# A nanobody against Cinorf9, swap by swap

A phenylalanine sits between a proline and a second phenylalanine in a loop of the Cinorf9 protein from Streptomyces cinnamoneus. Nearby strands carry methionine, arginine, valine, serine and aspartate, so this part of the target mixes greasy, polar and charged side chains.

Target sequence: MRKSLAVAAASAVAGLTLMAGTPANAAPAAATTVPSCVTSTFSTPFFAMVRVDMENKCTTEQRVKPSFNYELKDVPCYALQPGQKAVFSRDVIFASGYTFAGLVSC

Starting nanobody: QVQLVESGGGLVQAGGSLRLSCAASGITISTSYMAWYRQDPGKQRALVARINRSGLTGYDDSVKGRFTISRDNAKNTVHLQMNSLKPEDTAVYYCNAYDVYLDKNYWGQGTQVTVSS

Co-folded model of the target and the binder:
Amino acid sequence: MRKSLAVAAASAVAGLTLMAGTPANAAPAAATTVPSCVTSTFSTPFFAMVRVDMENKCTTEQRVKPSFNYELKDVPCYALQPGQKAVFSRDVIFASGYTFAGLVSC
Amino acid sequence: QVQLVESGGGLVQAGGSLRLSCAASGITISTSYMAWYRQDPGKQRALVARINRSGLTGYDDSVKGRFTISRDNAKNTVHLQMNSLKPEDTAVYYCNAYDVYLDKNYWGQGTQVTVSS
């Protein structure tokens, strides 16, 4: 199902990663552009799961969450301090059907 | 040191059953993704069955309804119940574990299953 939404990777500055929100009732702030100093890497290292590794290389706290071509329920908002890393992982029925659309602010 | 040790393979007549076991050490299966793969002579390993950390299972179409993956967290083991076996099920079966925290896949040495007609 991933094929119909070629969300133009907005500046895929880190090659295959995209920058670049649906909430589990995080703060109500509107989505904003995630700085390029927050890096992310998408992978499917095991059948039927998706993984996003995130790191805040900025000098300020960044609140981000991964975004996909299909809405995943209850994706947490990650409040990353400078230098902090986090891993998002989710069991999915068809991992190959999900296209990582980058990080969004939350 | 992570080890996965498969057992329960052997020779069985078509229509019979086998139960494969995978004993894990150095890794906790309740927090790992577990799978069984098979390898036919001269071919790449292919997924047979998987079970995620929450117990959601998935199967290759050729084994649905005949094979069941399960785990016993207390014994740190994963099983593959293989029923209604066919000669086409003949292969070496491998246990696989994925550790999310280390981002690593581990493999057993395999156990031979041979189904005679």

A script chose the swaps and made each variant from the best design so far, called the baseline. All structures and outcomes were computed, and none was measured by experiment. Numbering runs sequentially along each chain and follows no antibody scheme. Residues belong to the nanobody unless marked as the target's, and CDR1, CDR2 and CDR3 are the nanobody's three variable loops.

## Glutamate in place of Arg50, arginine in place of Asn52

The starting nanobody could not be placed reliably on the target, so neither CDR2 residue had known partners. Together, the swaps appeared detrimental to predicted binding. The variant's placement was also uncertain, leaving no contacts to explain the result, and the starting design remained the baseline.

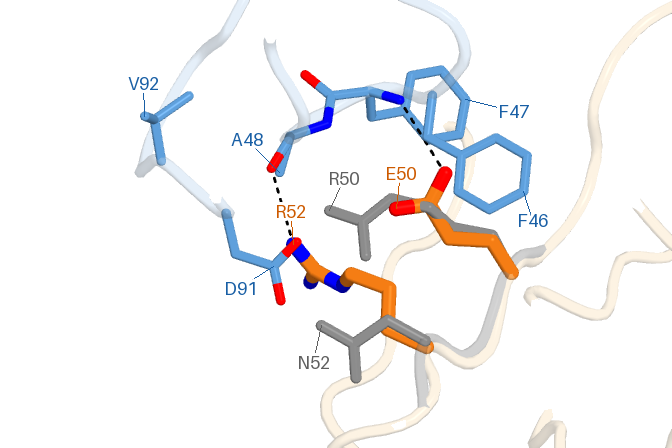
Glutamate in place of Arg50 and arginine in place of Asn52 (old side chains gray, new orange), with target Phe46, Phe47, Ala48, Asp91 and Val92 (blue) and the old binder overlaid on the new pose. Only one of the repeated predictions is pictured each time, with dashes for its possible hydrogen bonds; the text goes by what most predictions agree on, which may be fewer bonds.

## Leucine in place of Asn52, isoleucine of Leu56, glutamate of Gly58, asparagine of Asp103

Three swaps fell in CDR2 and the fourth in CDR3, again at positions without known partners. The computed verdict was that they destabilized binding. With no trustworthy pose before or after, the cause stayed unknown, and the set was dropped.

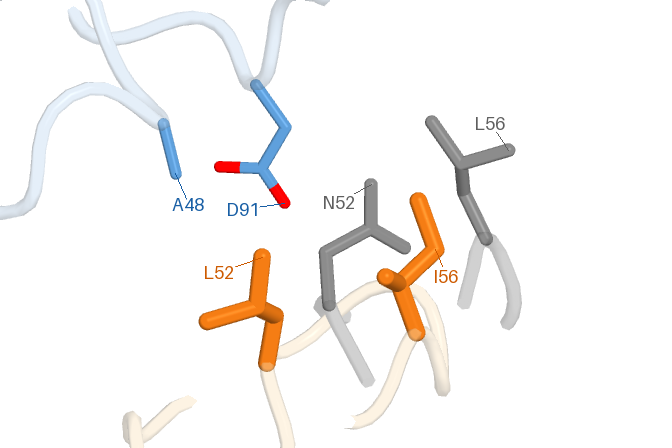
Leucine in place of Asn52 and isoleucine in place of Leu56, with target Ala48 and Asp91.

## Glutamate in place of Val100

In CDR3, a short, branched valine with no assignable contacts gave way to a longer, acidic side chain. The prediction: a far better binder, and the new baseline.

The nanobody now had a definite pose. Glu100 lay against target Met49, hydrogen-bonded to target Ser89 and made a backbone hydrogen bond with target Arg51. Valine's side chain cannot accept a hydrogen bond, so glutamate's ability to reach the serine and pair with it probably helped fix the loop against the strands.

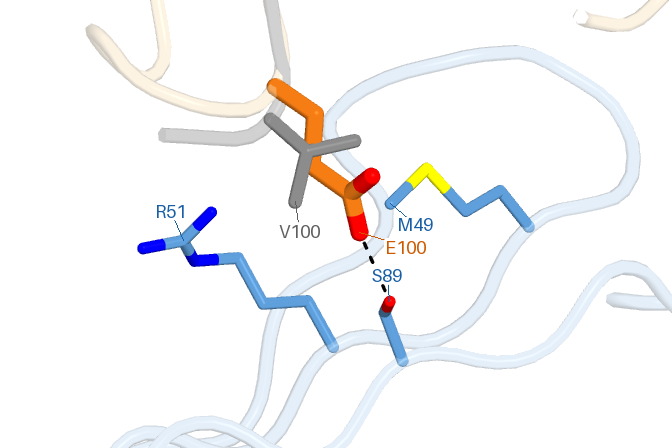
Glutamate in place of Val100, with target Met49, Arg51 and Ser89.

## Phenylalanine in place of Tyr33, tyrosine of Met34, valine of Asn96, glycine of Tyr98

In CDR1, Tyr33 had rested on target Phe46 and Met49, while Met34 grazed target Phe46, as did Asn96 of CDR3. Tyr98, also in CDR3, had covered target Pro45, Phe46 and Met49 and hydrogen-bonded to target Arg51.

This variant was predicted to bind far worse and was discarded. It had no dependable pose. Glycine removes the whole side chain and loosens the backbone, which made position 98 a natural suspect, though the four swaps could not be separated.

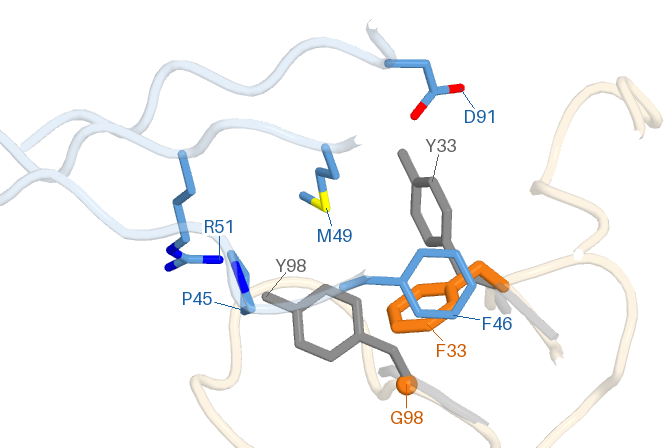
Phenylalanine in place of Tyr33 and glycine in place of Tyr98, overlaid on the earlier pose with target Pro45, Phe46, Met49, Arg51 and Asp91.

## Phenylalanine in place of Met34, tyrosine in place of Glu100

Aromatic rings replaced Met34, which had brushed target Phe46, and Glu100, which had engaged target Met49, Arg51 and Ser89. The pair appeared harmful to modelled binding and was not kept.

The pose shifted, and Phe34 still only brushed target Phe46. Tyr100 lay against target Met49 and Val87 and kept the backbone bond to target Arg51, but made no hydrogen bond to target Ser89. That loss may have contributed.

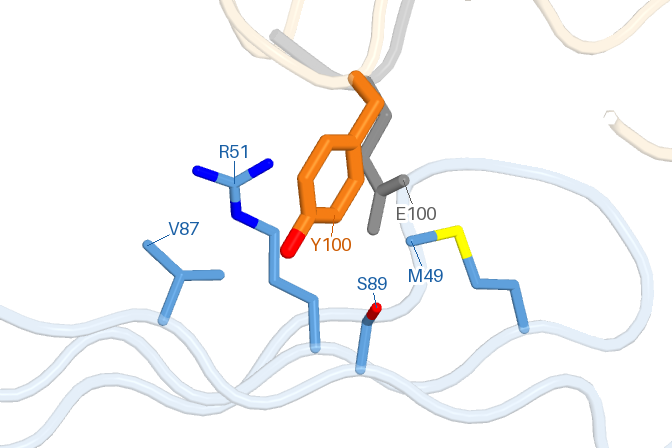
Tyrosine in place of Glu100, with target Met49, Arg51, Val87 and Ser89.

## Lysine in place of Tyr33, isoleucine of Arg50, leucine of Asn52, lysine of Tyr98

Both tyrosines had pressed on target Phe46 and Met49. Arg50 had lain along target Phe46, Phe47 and Ala48, and Asn52 had hydrogen-bonded to target Asp91. The verdict was a large predicted destabilization, so the baseline stood.

No reliable pose remained. The swaps put charges where rings had met greasy side chains and a hydrocarbon where an amide had met an acid, and any of these mismatches could have mattered.

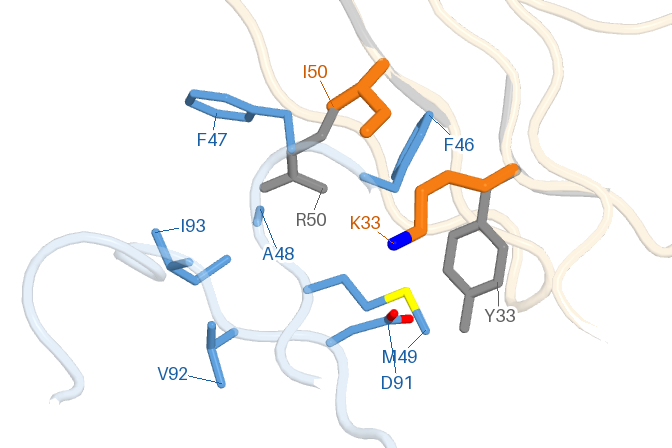
Isoleucine in place of Arg50 and lysine in place of Tyr33, overlaid on the earlier pose with target Phe46, Phe47, Ala48, Met49, Asp91, Val92 and Ile93.

## Methionine in place of Arg53, asparagine in place of Asp103

Two charged residues became neutral. Arg53 in CDR2 had made no lasting contact, while Asp103 had leaned on target Arg51. The modelled result: a better binder, with both swaps carried forward.

Met53 likewise found no steady partner, Asn103 still leaned on target Arg51, and Arg50 lost its contact with target Ala48. These contacts did not explain the gain, and neither swap could be credited alone.

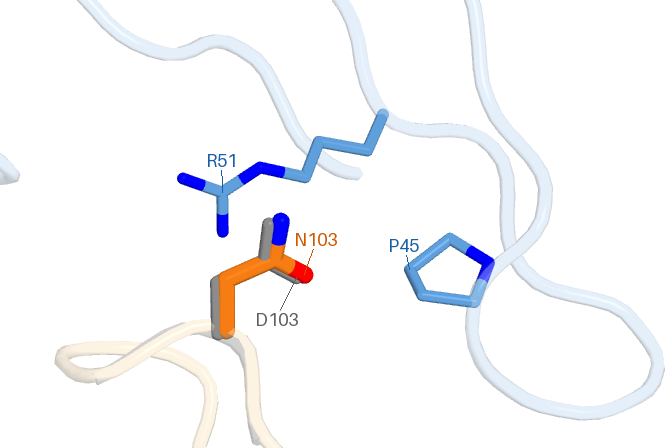
Asparagine in place of Asp103, with target Pro45 and Arg51 and the old binder overlaid on the new pose.

## Histidine in place of Tyr98

Tyr98 had spanned target Pro45, Phe46 and Met49 while hydrogen-bonding to target Arg51. The histidine variant was expected to bind far worse and was set aside.

This swap alone left the nanobody without a credible pose. Histidine is aromatic and can form hydrogen bonds, but it is smaller and more polar, and it probably could not both cover the greasy patch and reach the arginine.

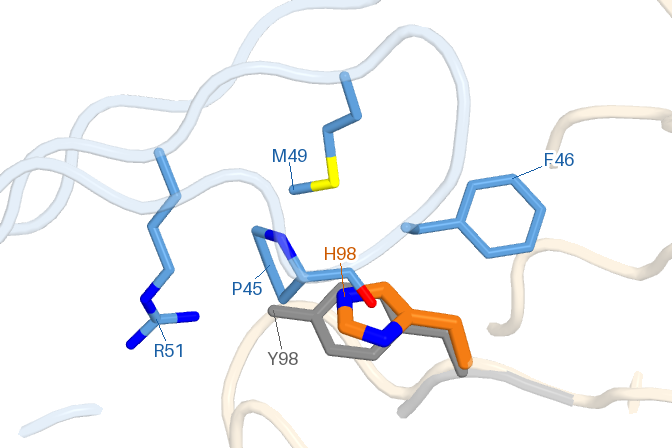
Histidine in place of Tyr98, overlaid on the earlier pose with target Pro45, Phe46, Met49 and Arg51.

## Phenylalanine in place of Tyr101, histidine in place of Asn105

In CDR3, Tyr101 had lacked a steady partner, whereas Asn105 had hydrogen-bonded to the backbone of target Pro45. The swaps appeared highly detrimental to computed binding and were dropped.

The pose became uncertain. A bond to a backbone carbonyl demands a donor at the proper distance and angle, which histidine may not have supplied, although an effect from position 101 could not be excluded.

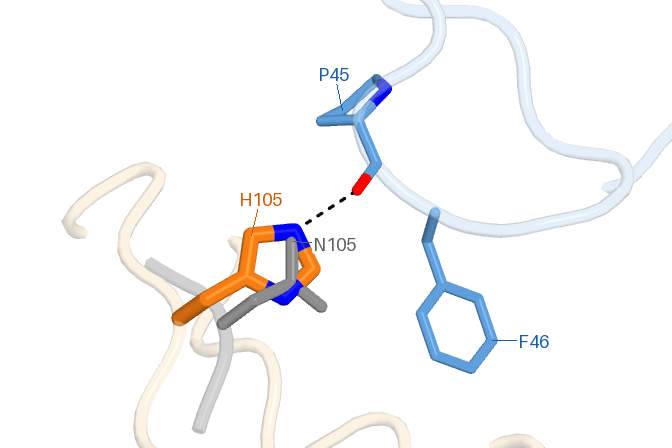
Histidine in place of Asn105, with target Pro45 and Phe46.

## Valine in place of Ile29, asparagine of Ser32, isoleucine of Leu56, phenylalanine of Asn96

Ile29 and Ser32 in CDR1 had made no persistent contacts. Leu56 had rested on target Ile93 and Phe94, and Asn96 had only skimmed target Phe46. The computed verdict was stabilizing, and all four swaps entered the baseline.

In a shifted pose, Phe96 packed against target Phe46, while the other three new residues had no steady partners. Tyr33 gained contact with target Asp91, Met53 with target Met49, and Glu100 with target Val87. Ala35 and Arg50 came off target Phe46, and Leu47 came off target Phe47. Ring-against-ring packing at position 96 was a plausible benefit, but no variant isolated it.

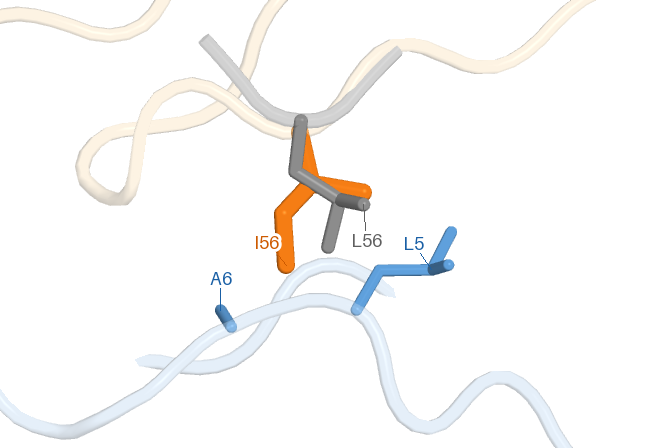
Isoleucine in place of Leu56, with target Leu5 and Ala6 and the old binder overlaid on the new pose.

## Isoleucine in place of Asn52

Asn52 had retained its hydrogen bond to target Asp91 in the new pose. The prediction for isoleucine: a far worse binder, which was not kept.

Ile52 made no steady contact, and neighbouring Met53 lost its hold on target Met49. An amide can donate a hydrogen bond to a carboxylate and a hydrocarbon cannot, so the swap probably removed a tether for this stretch of CDR2.

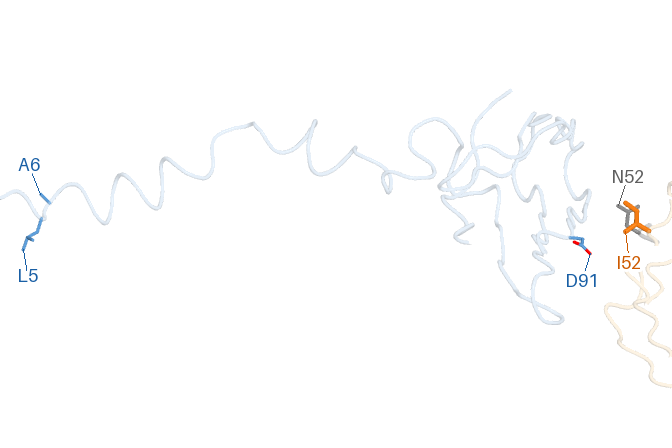
Isoleucine in place of Asn52, with target Leu5, Ala6 and Asp91.

## Tyrosine in place of Glu100

This swap now came alone. Glu100 had packed against target Val87 and Ser89, hydrogen-bonding to that serine and, through the backbone, to target Arg51. The variant was modelled as binding far worse, so glutamate stayed.

The pose moved, and Tyr100 touched target Leu5 and Val87. As before, the backbone bond survived and the serine bond did not. Tyrosine has a hydroxyl, but its rigid ring probably held that group in an unsuitable place.

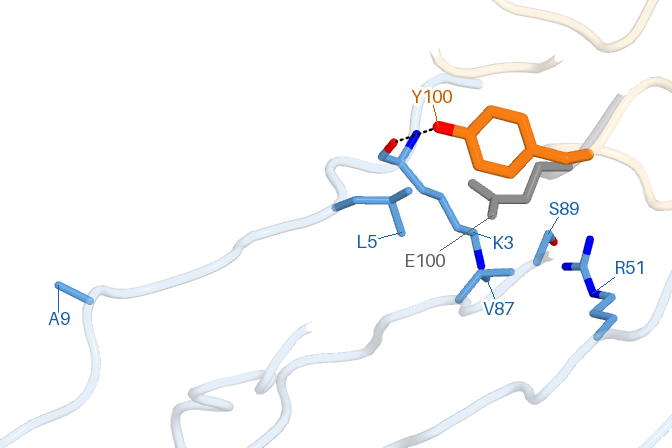
Tyrosine in place of Glu100, with target Lys3, Leu5, Ala9, Arg51, Val87 and Ser89.

## Alanine in place of both Ser54 and Tyr98

Ser54 in CDR2 had no regular partner, while Tyr98 still bridged target Pro45, Phe46, Met49 and Arg51. The alanines appeared very damaging to predicted binding and were rejected. The nanobody could no longer be placed with confidence. A methyl group can hardly cover what a ring covered, and the earlier histidine result pointed to position 98 as the likelier cause.

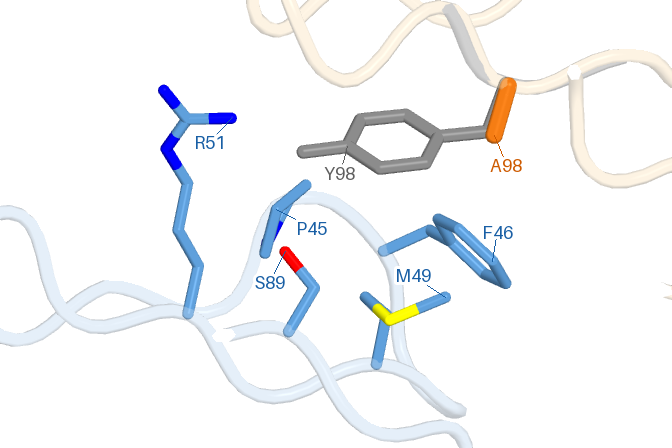
Alanine in place of Tyr98, overlaid on the earlier pose with target Pro45, Phe46, Met49, Arg51 and Ser89.

## Isoleucine in place of Asn52, glutamate in place of Asn103

Asn52 had bonded to target Asp91, and Asn103 had lain against target Arg51. The modelled verdict was strongly destabilizing, and the baseline held.

There was no reliable pose in which to look for a salt bridge between the new glutamate and the target arginine. Because Ile52 had already been costly alone, this variant said little about Glu103.

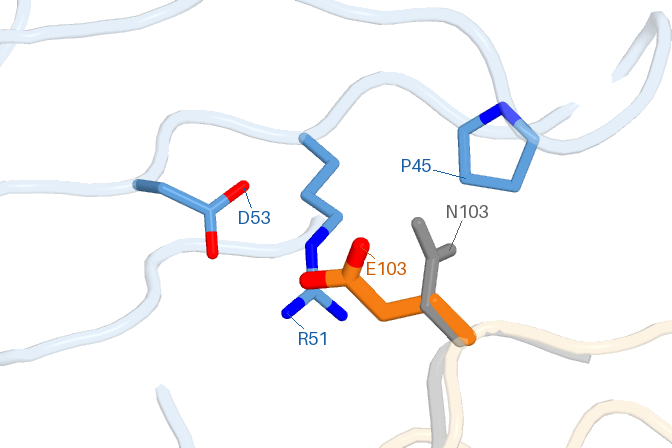
Glutamate in place of Asn103, overlaid on the earlier pose with target Pro45, Arg51 and Asp53.

## Asparagine in place of Ser54, phenylalanine of Ile56, tyrosine of Phe96, isoleucine of Glu100

Ser54 and Ile56 had no lasting contacts, Phe96 had met target Phe46, and Glu100 had engaged target Arg51, Val87 and Ser89. The computed result: a far worse binder, with nothing carried forward.

In the altered pose, Asn54 and Phe56 found no steady partners, and Tyr96 still met target Phe46. Ile100 kept the contacts with target Arg51 and Val87 but lost target Ser89, and Asn52 lost its bond to target Asp91. The two missing hydrogen bonds offered a likely explanation.

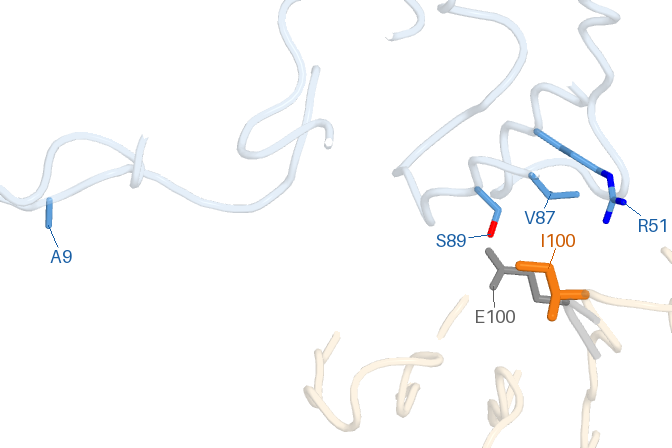
Isoleucine in place of Glu100, with target Ala9, Arg51, Val87 and Ser89.

## Tyrosine in place of Asn103

A large ring replaced the small amide that had rested on target Arg51. The variant was predicted to bind far worse and was discarded. It had no convincing pose. Aspartate and asparagine, both short, had each been accommodated here, so tyrosine may have crowded the arginine or distorted CDR3.

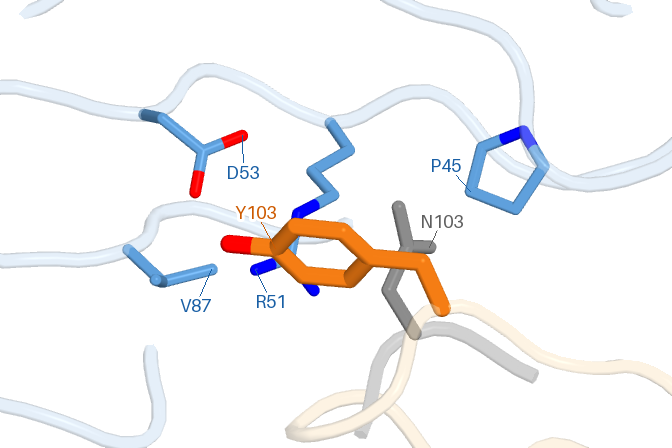
Tyrosine in place of Asn103, overlaid on the earlier pose with target Pro45, Arg51, Asp53 and Val87.

## Leucine in place of Ile56, aspartate in place of Asn105

Ile56 had no steady partner, while Asn105 had touched target Phe46 and bonded to the backbone of target Pro45. The swaps appeared severely detrimental to modelled binding and were not retained.

No dependable pose emerged. Aspartate has nearly asparagine's shape but cannot donate a hydrogen bond to a carbonyl. Since leucine had occupied position 56 in earlier baselines, the lost donor was the stronger suspect.

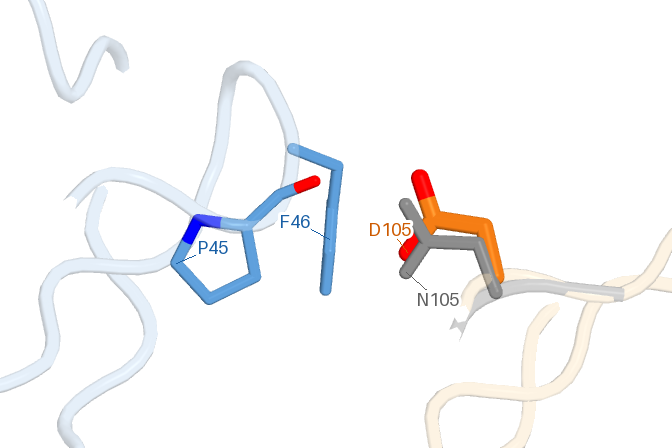
Aspartate in place of Asn105, overlaid on the earlier pose with target Pro45 and Phe46.

## Glycine in place of Ser54, asparagine in place of Tyr98

Ser54 had no consistent contact, and Tyr98 had joined target Pro45 and Phe46 in the loop to target Met49 and Arg51 in a strand. The verdict was a large computed destabilization, leaving the baseline unchanged. The pose was again unresolved. Asparagine can form hydrogen bonds but probably lacked the necessary reach and surface, though Gly54 might also have contributed.

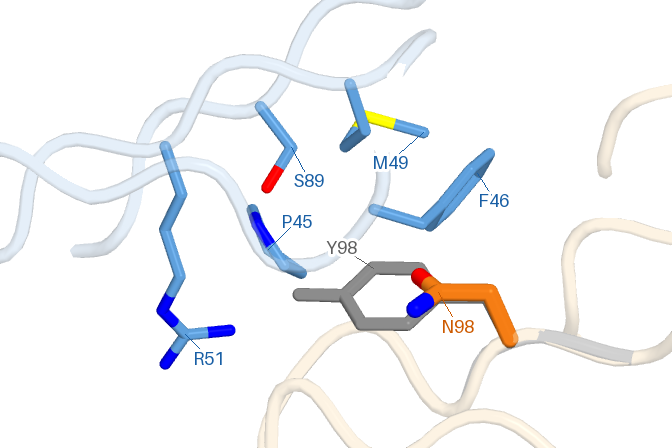
Asparagine in place of Tyr98, overlaid on the earlier pose with target Pro45, Phe46, Met49, Arg51 and Ser89.

## The final design and what the target wants

The best design carried Val29, Asn32, Met53, Ile56, Phe96, Glu100 and Asn103. It was predicted to bind far better than the start, and its interface was modelled with moderate confidence.

Final nanobody: QVQLVESGGGLVQAGGSLRLSCAASGITVSTNYMAWYRQDPGKQRALVARINMSGITGYDDSVKGRFTISRDNAKNTVHLQMNSLKPEDTAVYYCFAYDEYLNKNYWGQGTQVTVSS

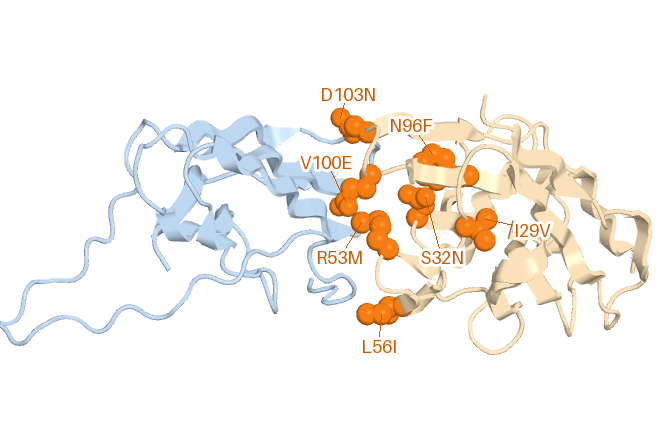
The whole final complex, with the target pale blue, the nanobody pale orange and the side chains that differ from the start as orange spheres.

The predictions favored aromatic side chains around the target's greasy loop. Tyr33, Phe96 and Tyr98 gathered on target Phe46, and framework Tyr37 met target Phe47. The evidence was firmest for Tyr98, which combined broad packing with a hydrogen bond to target Arg51.

Around those rings, they favored well-matched polar groups: glutamate at 100 for target Ser89, asparagine at 52 for target Asp91 and, less directly tested, asparagine at 105 for the backbone of target Pro45. A short side chain suited position 103, beside target Arg51. Arg50 added a salt bridge to target Asp91, and Met53 lay on target Met49 and Ser89, though neither was tested alone.

The predictions argued against shrinking Tyr98, placing a bulky ring at 103, altering the amide at 105, or trading the hydrogen-bonding side chains at 52 and 100 for greasier ones.